Researcher: The target is an OmpA-like domain-containing protein from an unclassified Halomonas, with this sequence: MLGAFEGDVSVEGHTDSIPIATARFPSNWELSSARAIAVLRYLAELGIDIERLRAVGYAETRPLESNDSAEGRAMNRRVELLLKQELGAR

The starting binder is an antibody Fv: VH: DVQLKQSGPGLVQPSQSLSITCTVSGFPLRSYIFHWVRQSPGKGLEWLGVIISKEFVAYNAAFISRLTISKDNSKSQVFFKMNSLQANDTGIYYCGRDDFAMNIEYWGQGTSVTVSS VL: DIQMTQTTSSLSASLGDRVTISCRASQDISNFLNWYQQKPDGTVKLLIYYADSLESGVPSRFSGSGSGTDYSLTISNLEQEDIATYFCQQGLTIGLTFGGGTKLEIK

A model of the two together, with the target as the first chain:
């Protein structure tokens, strides 16, 4: 399983629109970035070359569903892996 | 809301295979990480593996030769298959969603598995 | 592997008591320590993450403390619903490892 994919991996974190302000996560920017970094660390421990990895936090700016309902907000809280071909565009 | 619902056979004969399906709802499966853990009388809670994505899966070294974890994002299902079961594989098997911190925030209800002699 | 030890396997207490459950890691885990509650029917839920952070929806009578290799879960004002087995777990590395559990009974 490890090493089957050779391209770059972008780890992209997202939140819902509910504001957060804790000591560890002053905003949804810190929260979404921390989620992405956590997943990146998993990939690095699996042996993925760290030069192939990046982590990006989007906060609440890229919703999948409406933030007006609890169901929509649950769909927005997520981490996505974007698998980029080694030969593809950047 | 978030639910992890497990199915699969409860009684397995020795040397047969165990298959468990964890069906999730309330969130997009593709965007989350899932662990499998079992609880046995002799060993307590034991981590079996994690699926980060269809491309990235890790297994406990003790199980890697006989365990496969996979998923179908379109069906919102995570799959667990373990071959060559023996009596000491008897226990309760759980799927669990990681909250992005190497923990398990939401657990399935568990699947009780008995390997008869 | 990082080994997690809960030396107390079972413990009895009275309603209203303050109870402390201990957990020790075989190496420094830098507060990557989680606590779980398993009810008698087998249902499991996360109580505490990152050593001392309370999971949403968990009553405030639960608290976590510790650092390095030594961690504790404290339940103040024990209630009937707290009858359960409590597990610690390290989340520092891939391969989550769990303590042996501490079964709490109300006398």
């Amino acid at each position: 399983m490890l090493g089957a994919f050779e391209g770059d991996v972008s780890v992209e974190g997202h939140t819902d629109s509910i504001p957060i302000a804790t000591a560890r996560f002053p905003s949804n920017w810190e929260l979404s970035s921390a989620r992405a970094i956590a997943v990146l660390r998993y990939l690095a421990e699996l042996g993925i070359d760290i030069e192939r990895l990046r982590a990006v936090g989007y906060a609440e700016t890229r919703p999948l569903e409406s933030n007006d309902s609890a169901e929509g907000r649950a769909m927005n809280r997520r981490v996505e892996l974007l698998l980029k071909q080694e030969l593809g565009a950047r | 809301d978030v639910q992890l619902k497990q199915s699969g056979p409860g009684l397995v004969q020795p040397s047969q295979s165990l298959s468990i399906t964890c069906t999730v709802s309330g969130f997009p499966l593709r965007s989350y990480i899932f662990h499998w853990v079992r609880q046995s009388p002799g060993k307590g809670l034991e981590w079996l593996g994690v699926i980060i994505s269809k491309e990235f899966v890790a297994y406990n070294a003790a199980f890697i030769s006989r365990l496969t974890i996979s998923k179908d994002n379109s069906k919102s299902q995570v799959f667990f298959k373990m071959n060559s079961l023996q009596a000491n594989d008897t226990g309760i098997y759980y799927c669990g969603r990681d909250d992005f911190a190497m923990n398990i925030e939401y657990w399935g209800q568990g699947t009780s598995v008995t390997v008869s002699s | 592997d990082i080994q997690m030890t809960q030396t107390t396997s079972s413990l009895s207490a009275s309603l209203g008591d303050r109870v402390t459950i201990s957990c020790r890691a075989s190496q420094d885990i830098s507060n990557f320590l989680n606590w779980y509650q398993q009810k008698p029917d087998g249902t499991v839920k996360l109580l505490i993450y990152y050593a001392d952070s309370l999971e949403s929806g968990v009553p405030s009578r639960f608290s976590g403390s510790g650092s390095g290799t030594d961690y504790s879960l404290t339940i103040s004002n024990l209630e009937q619903e707290d009858i359960a087995t409590y597990f610690c777990q390290q989340g520092l590395t891939i391969g989550l490892t769990f303590g042996g559990g501490t079964k709490l009974e109300i006398k």

How does it sit?

Modeller: Every structure and binding outcome here is computed rather than measured. Numbering runs sequentially along each chain, and binder residues carry VH or VL.

Target Y42 is surrounded by VH I33, H35, I52, D98 and M102, plus VL I94. VH F56 rests on hydrophobic target V9, L43 and I48. VH S31, Y32 and F100 engage the target's R77 to V79 stretch, while VL Y50 lies against target R24.

Researcher: What happens with VH F100→N/VL Y50→H?

Modeller: This variant is predicted to bind more weakly, so the starting design remains the parent. VH F100 covers target R35, V39, R78 and V79, and VL Y50 meets target R24. With the smaller, polar replacements, no reliable placement emerges. Lost aromatic packing is a plausible cause, though either change could be responsible.

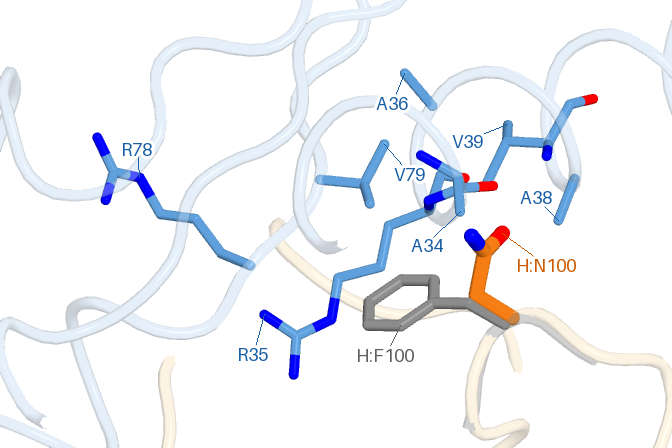
VH F100→N is overlaid on the parent's pose, with the old side chain gray, the new orange, and target residues including R35, V39, R78 and V79 blue. Each close-up shows one of several predicted models, with close polar atoms joined by dashes; the description keeps to bonds found in a majority of the models.

Researcher: And VH V57→I/VL T93→R?

Modeller: The calculation favors the pair, and both changes are kept. VL T93 only grazes target E45, whereas the longer, positive arginine lies against it and forms a salt bridge. VH 57 stays in marginal contact, and VH F56 gains target L81. The charge pairing may explain the gain, but its contribution is not isolated.

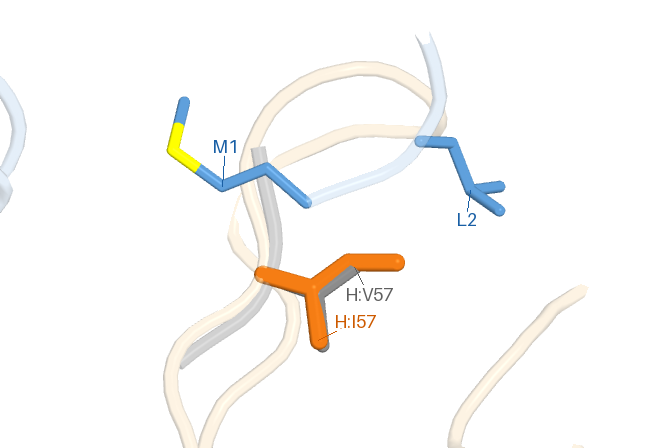
VH V57→I is shown with target M1 and L2.

Researcher: What about VH I57→V/VH M102→F?

Modeller: The modelled interaction gets much weaker, and the parent stays. VH M102 leans on target Y42 in the parent, but the variant cannot be placed with confidence. Since the starting design accommodates VH V57, suspicion falls on the rigid ring replacing a flexible methionine, without proof.

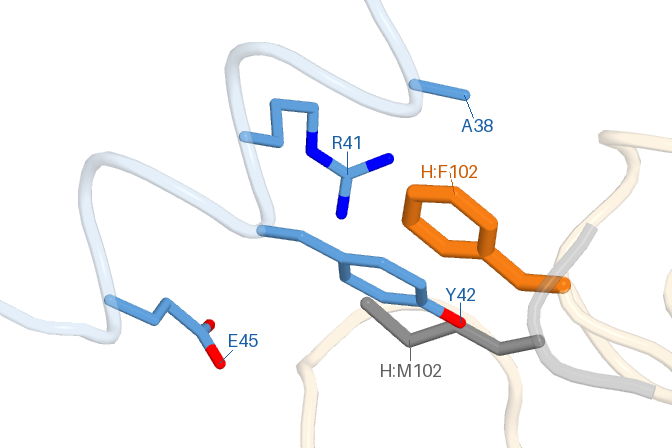
VH M102→F is shown with target A38, R41, Y42 and E45.

Researcher: How does VH F56→I fare?

Modeller: It is computed to be unfavorable and is dropped. Phenylalanine spans target V9, L43, I48 and L81, while isoleucine reaches only target L2 and L43. VH E55 also loses target L83. This patch appears to need a broad side chain as well as a hydrophobic one.

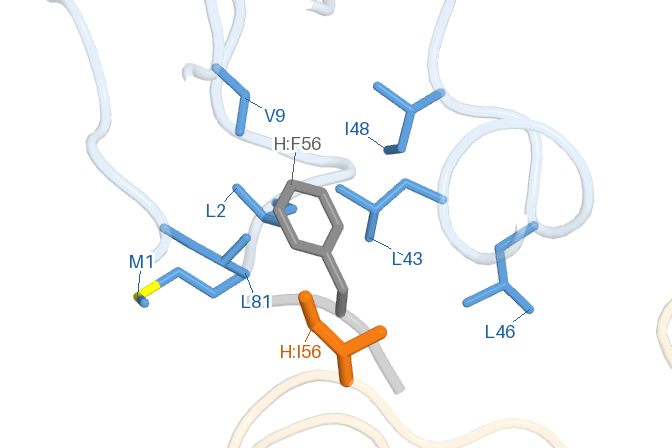
VH F56→I appears among target L2, V9, L43, I48 and L81.

Researcher: What of VH A101→G/VL S53→D?

Modeller: That variant is predicted to bind more tightly and becomes the parent. VL S53 has no stable target contact, but the negative aspartate forms a salt bridge with target R24. VH 101 makes no lasting contact either way, and VH A58 loses target L46. The bridge could help, as could glycine's backbone freedom.

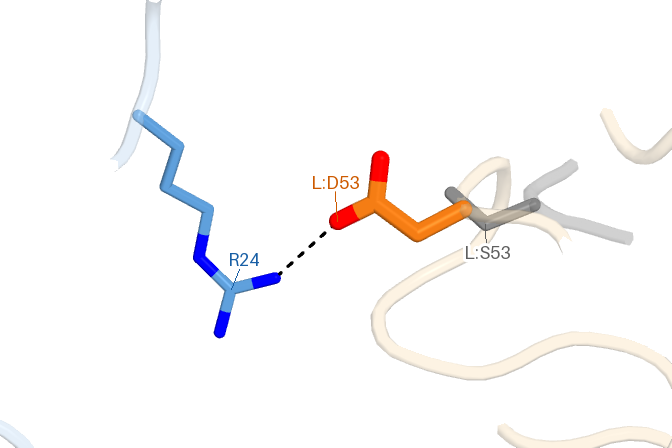
VL S53→D is shown with target R24.

Researcher: And VL I94→V?

Modeller: Predicted binding is essentially unchanged, so isoleucine stays. Valine keeps the packing against target Y42 and E45 and the backbone hydrogen bond to E45. It loses target L46, but VH A58 regains that contact, perhaps compensating.

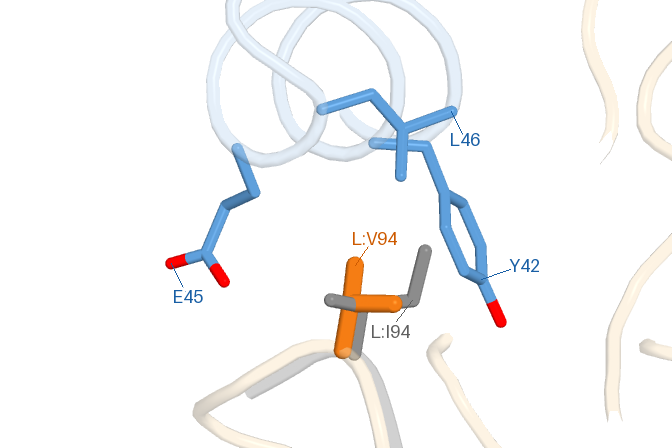
VL I94→V is shown with target Y42, E45 and L46.

Researcher: What does VH I52→V/VL R93→Q do?

Modeller: The calculation disfavors it, and neither change is kept. VH I52 touches target Y42, L43 and L46, whereas the shorter valine retains only Y42. Neutral VL Q93 gives up the salt bridge and scarcely reaches target E45. Either loss could matter.

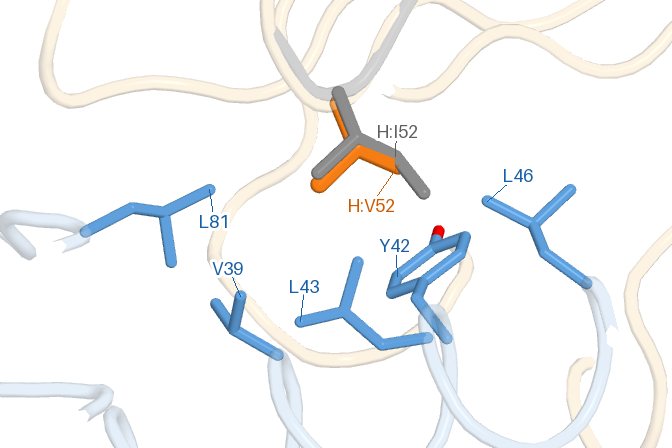
VH I52→V appears near target Y42, L43 and L46.

Researcher: And VH I52→N?

Modeller: It is predicted to bind far more weakly and is discarded. Isoleucine's contacts with target Y42, L43 and L46 give way to a complex with no dependable pose. A polar amide probably pays too much to shed water in these largely nonpolar surroundings.

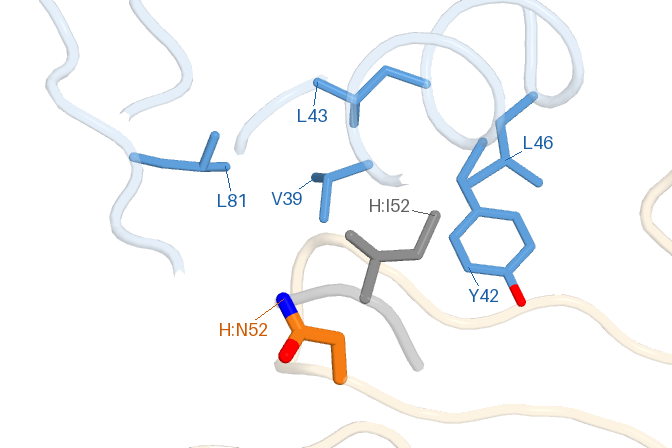
VH I52→N appears among target V39, Y42, L43, L46 and L81.

Researcher: How about VL G95→R?

Modeller: The modelled interaction gets stronger, and arginine joins the parent. Neither residue contacts the target steadily. Elsewhere, VH A58 gains target L46 and VH M102 trades target Y42 for A34, while VH H35 loses its hydrogen bond and packing with target Y42. These mixed shifts do not clearly explain the gain.

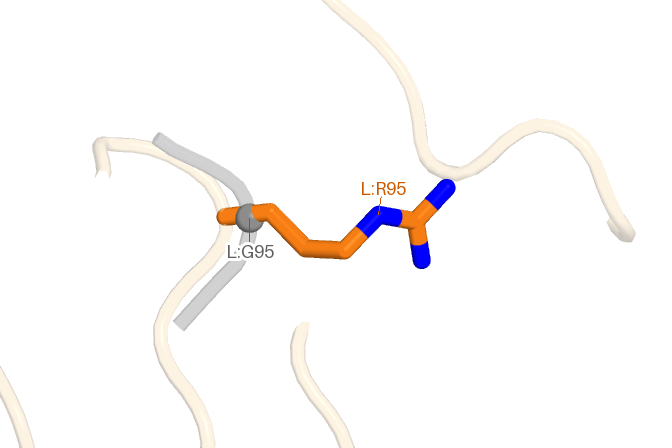
VL G95→R is shown with no target residue close enough to draw.

Researcher: What follows from VL G91→S?

Modeller: It is computed to be favorable and is carried forward. Serine, like glycine, has no persistent target contact, and VH M102 loses target A34. Serine might restrain the shape of CDR-L3, but the contacts offer no explanation.

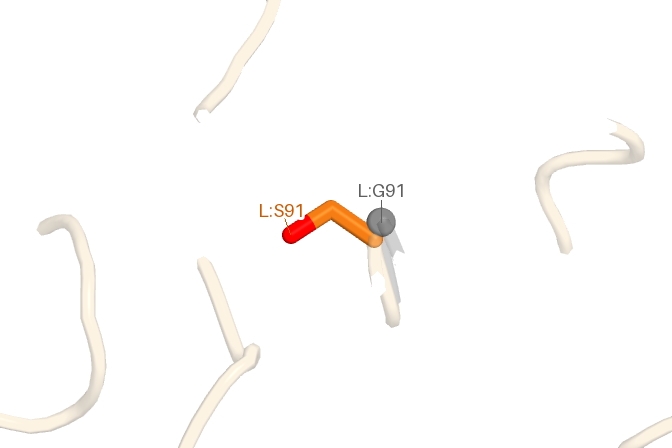
VL G91→S is shown with no target residue in drawing range.

Researcher: And VL I94→L?

Modeller: The calculation is about neutral, leaving the parent in place. Like valine, leucine holds target Y42 and E45, including the backbone hydrogen bond, and loses L46. VH F56 and F100 gain packing, while VH S31 loses its backbone bond to target V79. The exact aliphatic shape seems unimportant here.

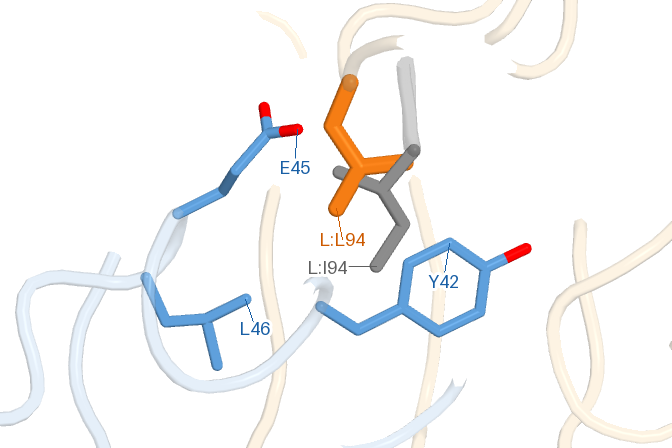
VL I94→L appears beside target Y42, E45 and L46.

Researcher: What happens with VH E55→P/VH D98→I?

Modeller: The pair is strongly disfavored by the calculation and is dropped. In the parent, VH E55 touches target L83 and makes a backbone hydrogen bond with target G3. Proline, which lacks a backbone NH, keeps neither. VH D98 packs against and hydrogen-bonds to target Y42, which isoleucine merely brushes. VH H35 regains its bond to that tyrosine, but VH S31 loses target V79 and VH F56 loses target V9. The broken hydrogen bonds probably contribute, in unknown shares.

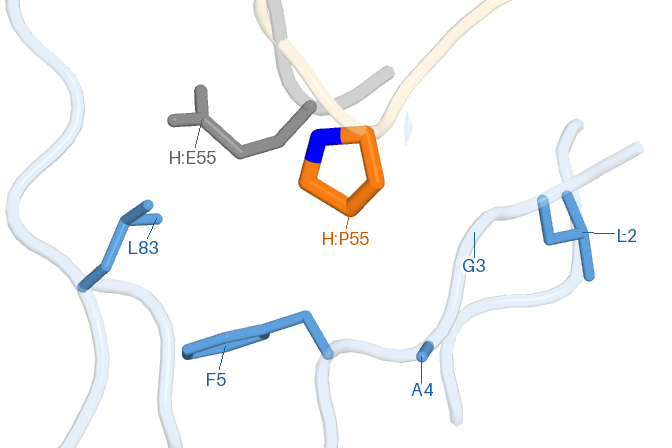
VH E55→P is shown with target L2, G3, F5 and L83.

Researcher: And VH E105→D?

Modeller: The modelled interaction stays about level, so glutamate remains. Neither acid has a stable target contact. VH M102 picks up target A34 and R35 while VH S31 loses its bond to target V79, shifts that may offset each other.

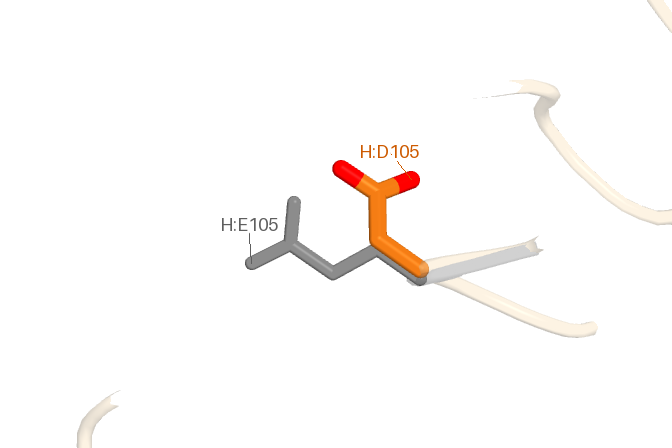
VH E105→D is shown with no target residue near enough to draw.

Researcher: How does VH Y32→S fare?

Modeller: Weaker binding is predicted, and tyrosine is retained. It lies against target R77 and hydrogen-bonds to that residue's backbone, which serine seems too short to do. Neighboring VH S31 also loses target R78 and V79, suggesting that the ring helps seat this part of CDR-H1.

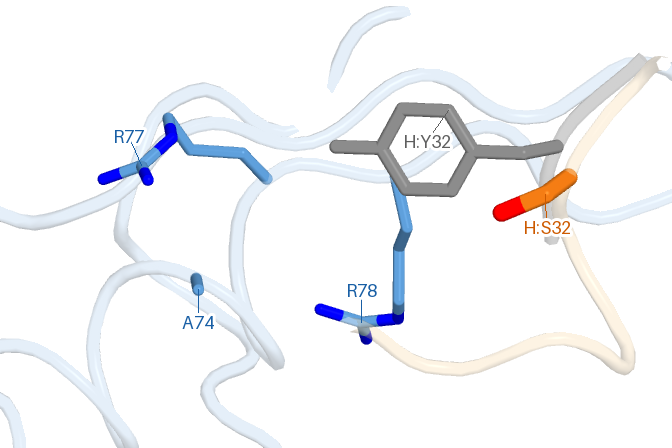
VH Y32→S appears with target A74, R77 and R78.

Researcher: What about VL F32→Y?

Modeller: It makes little difference to predicted binding and is not adopted. Both rings only skim target R24, and the added hydroxyl finds no target hydrogen bond.

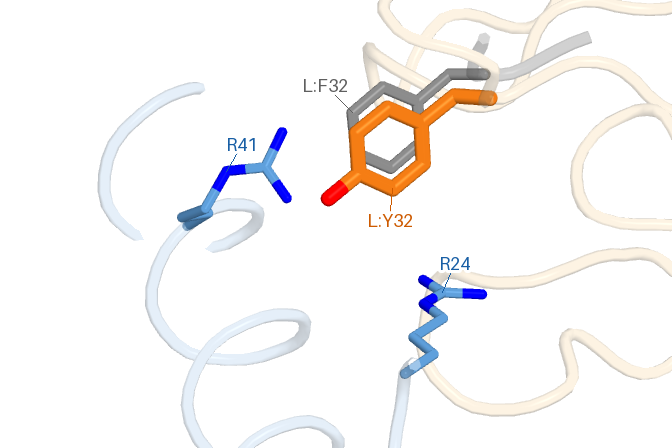
VL F32→Y is shown with target R24 and R41.

Researcher: And VH F34→V?

Modeller: The calculation favors this change, making it part of the parent. Neither side chain engages the target steadily, yet VH Y32 gains packing with target R78 and VH I57 forms a backbone hydrogen bond with target M1. The smaller residue may act indirectly by letting the loops settle differently.

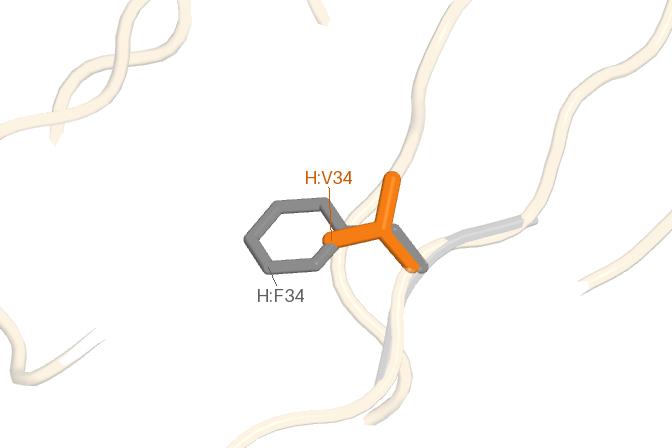
VH F34→V is shown with no target residue in drawing range.

Researcher: What does VH S31→I/VH I57→L do?

Modeller: The modelled interaction becomes far weaker, so both are dropped. VH I31 still touches target R78 but lacks serine's backbone bond to target V79. VH L57 likewise loses the backbone bond to target M1, and VH Y32 loses packing with target R77 and R78. VL D53 recovers its salt bridge to target R24, absent in the parent, but that evidently does not compensate. The new side chains may displace the backbone, although their effects cannot be separated.

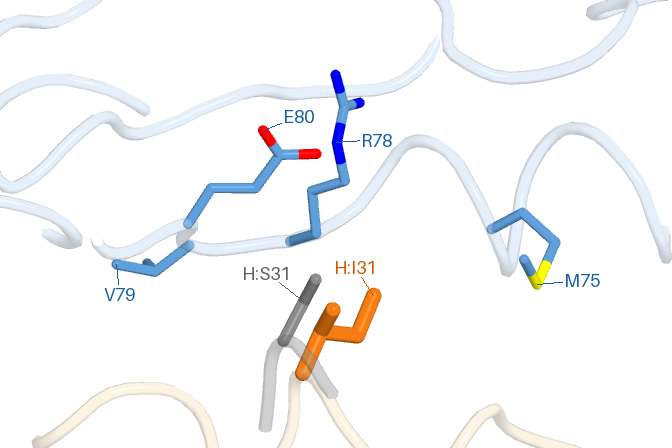
VH S31→I appears with target M75, R78, V79 and E80.

Researcher: And VH I33→Y/VL L92→H?

Modeller: This is computed to be highly unfavorable, and the parent stands. VH Y33 meets target V39 and Y42, as isoleucine does. VL 92 goes from glancing contact to a backbone hydrogen bond with target R41. However, VH S31 and Y32 both lose target R78, and the backbone bond to target V79 disappears. The bulkier tyrosine may push CDR-H1 out of position, though the histidine could also contribute.

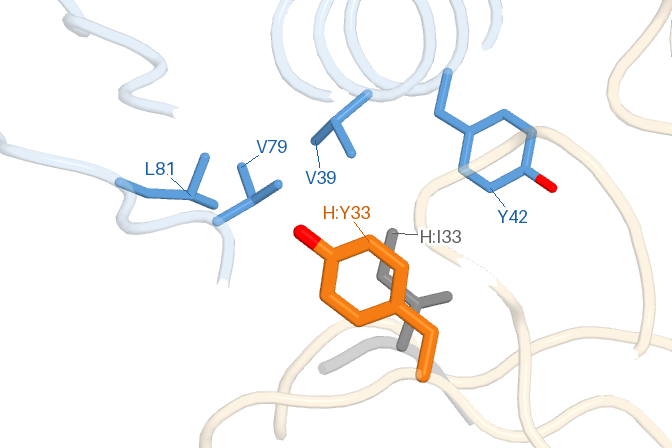
VH I33→Y is shown with target V39, Y42, V79 and L81.

Researcher: Which design is best overall?

Modeller: It carries VH F34→V/VH V57→I/VH A101→G/VL S53→D/VL G91→S/VL T93→R/VL G95→R. It is predicted to bind far more tightly than the start, with a confidently modelled interface. Its sequence is: VH: DVQLKQSGPGLVQPSQSLSITCTVSGFPLRSYIVHWVRQSPGKGLEWLGVIISKEFIAYNAAFISRLTISKDNSKSQVFFKMNSLQANDTGIYYCGRDDFGMNIEYWGQGTSVTVSS VL: DIQMTQTTSSLSASLGDRVTISCRASQDISNFLNWYQQKPDGTVKLLIYYADDLESGVPSRFSGSGSGTDYSLTISNLEQEDIATYFCQQSLRIRLTFGGGTKLEIK

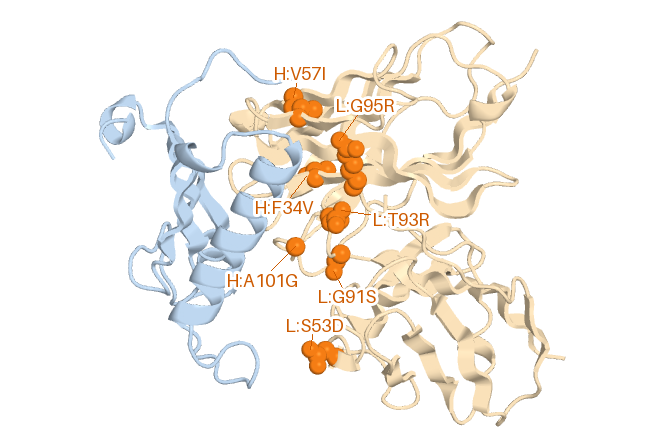
The whole final complex shows the target pale blue, the binder pale orange, and side chains that differ from the start as orange spheres.

Researcher: What does this target want from a binder?

Modeller: The predictions favor a broad aromatic at VH 56 over target L2, V9, L43, I48 and L81, supported by isoleucine at VH 52. Around target Y42, they favor a design with aliphatic VH I33 and hydrogen-bonding VH D98, while VL 94 accepts isoleucine, valine or leucine. Along target R77 to V79, the preferred arrangement has small VH S31 and aromatic VH Y32 and F100. Backbone hydrogen bonds tie VH 31, 55 and 57 to target V79, G3 and M1, respectively.

Arginine at VL 93 near target E45 and aspartate at VL 53 near target R24 each belong to a favored pair, though neither salt bridge persists in the final model. VH V34, VL S91 and VL R95 are favored without steady target contact.

The predictions argue against shrinking VH Y32 or F56, or putting a polar residue like asparagine at VH 52. Less certainly, because the evidence comes from pairs, they also discourage extra bulk at VH 31, 33 or 102, proline at VH 55, and losing the acid at VH 98 or the ring at VH 100.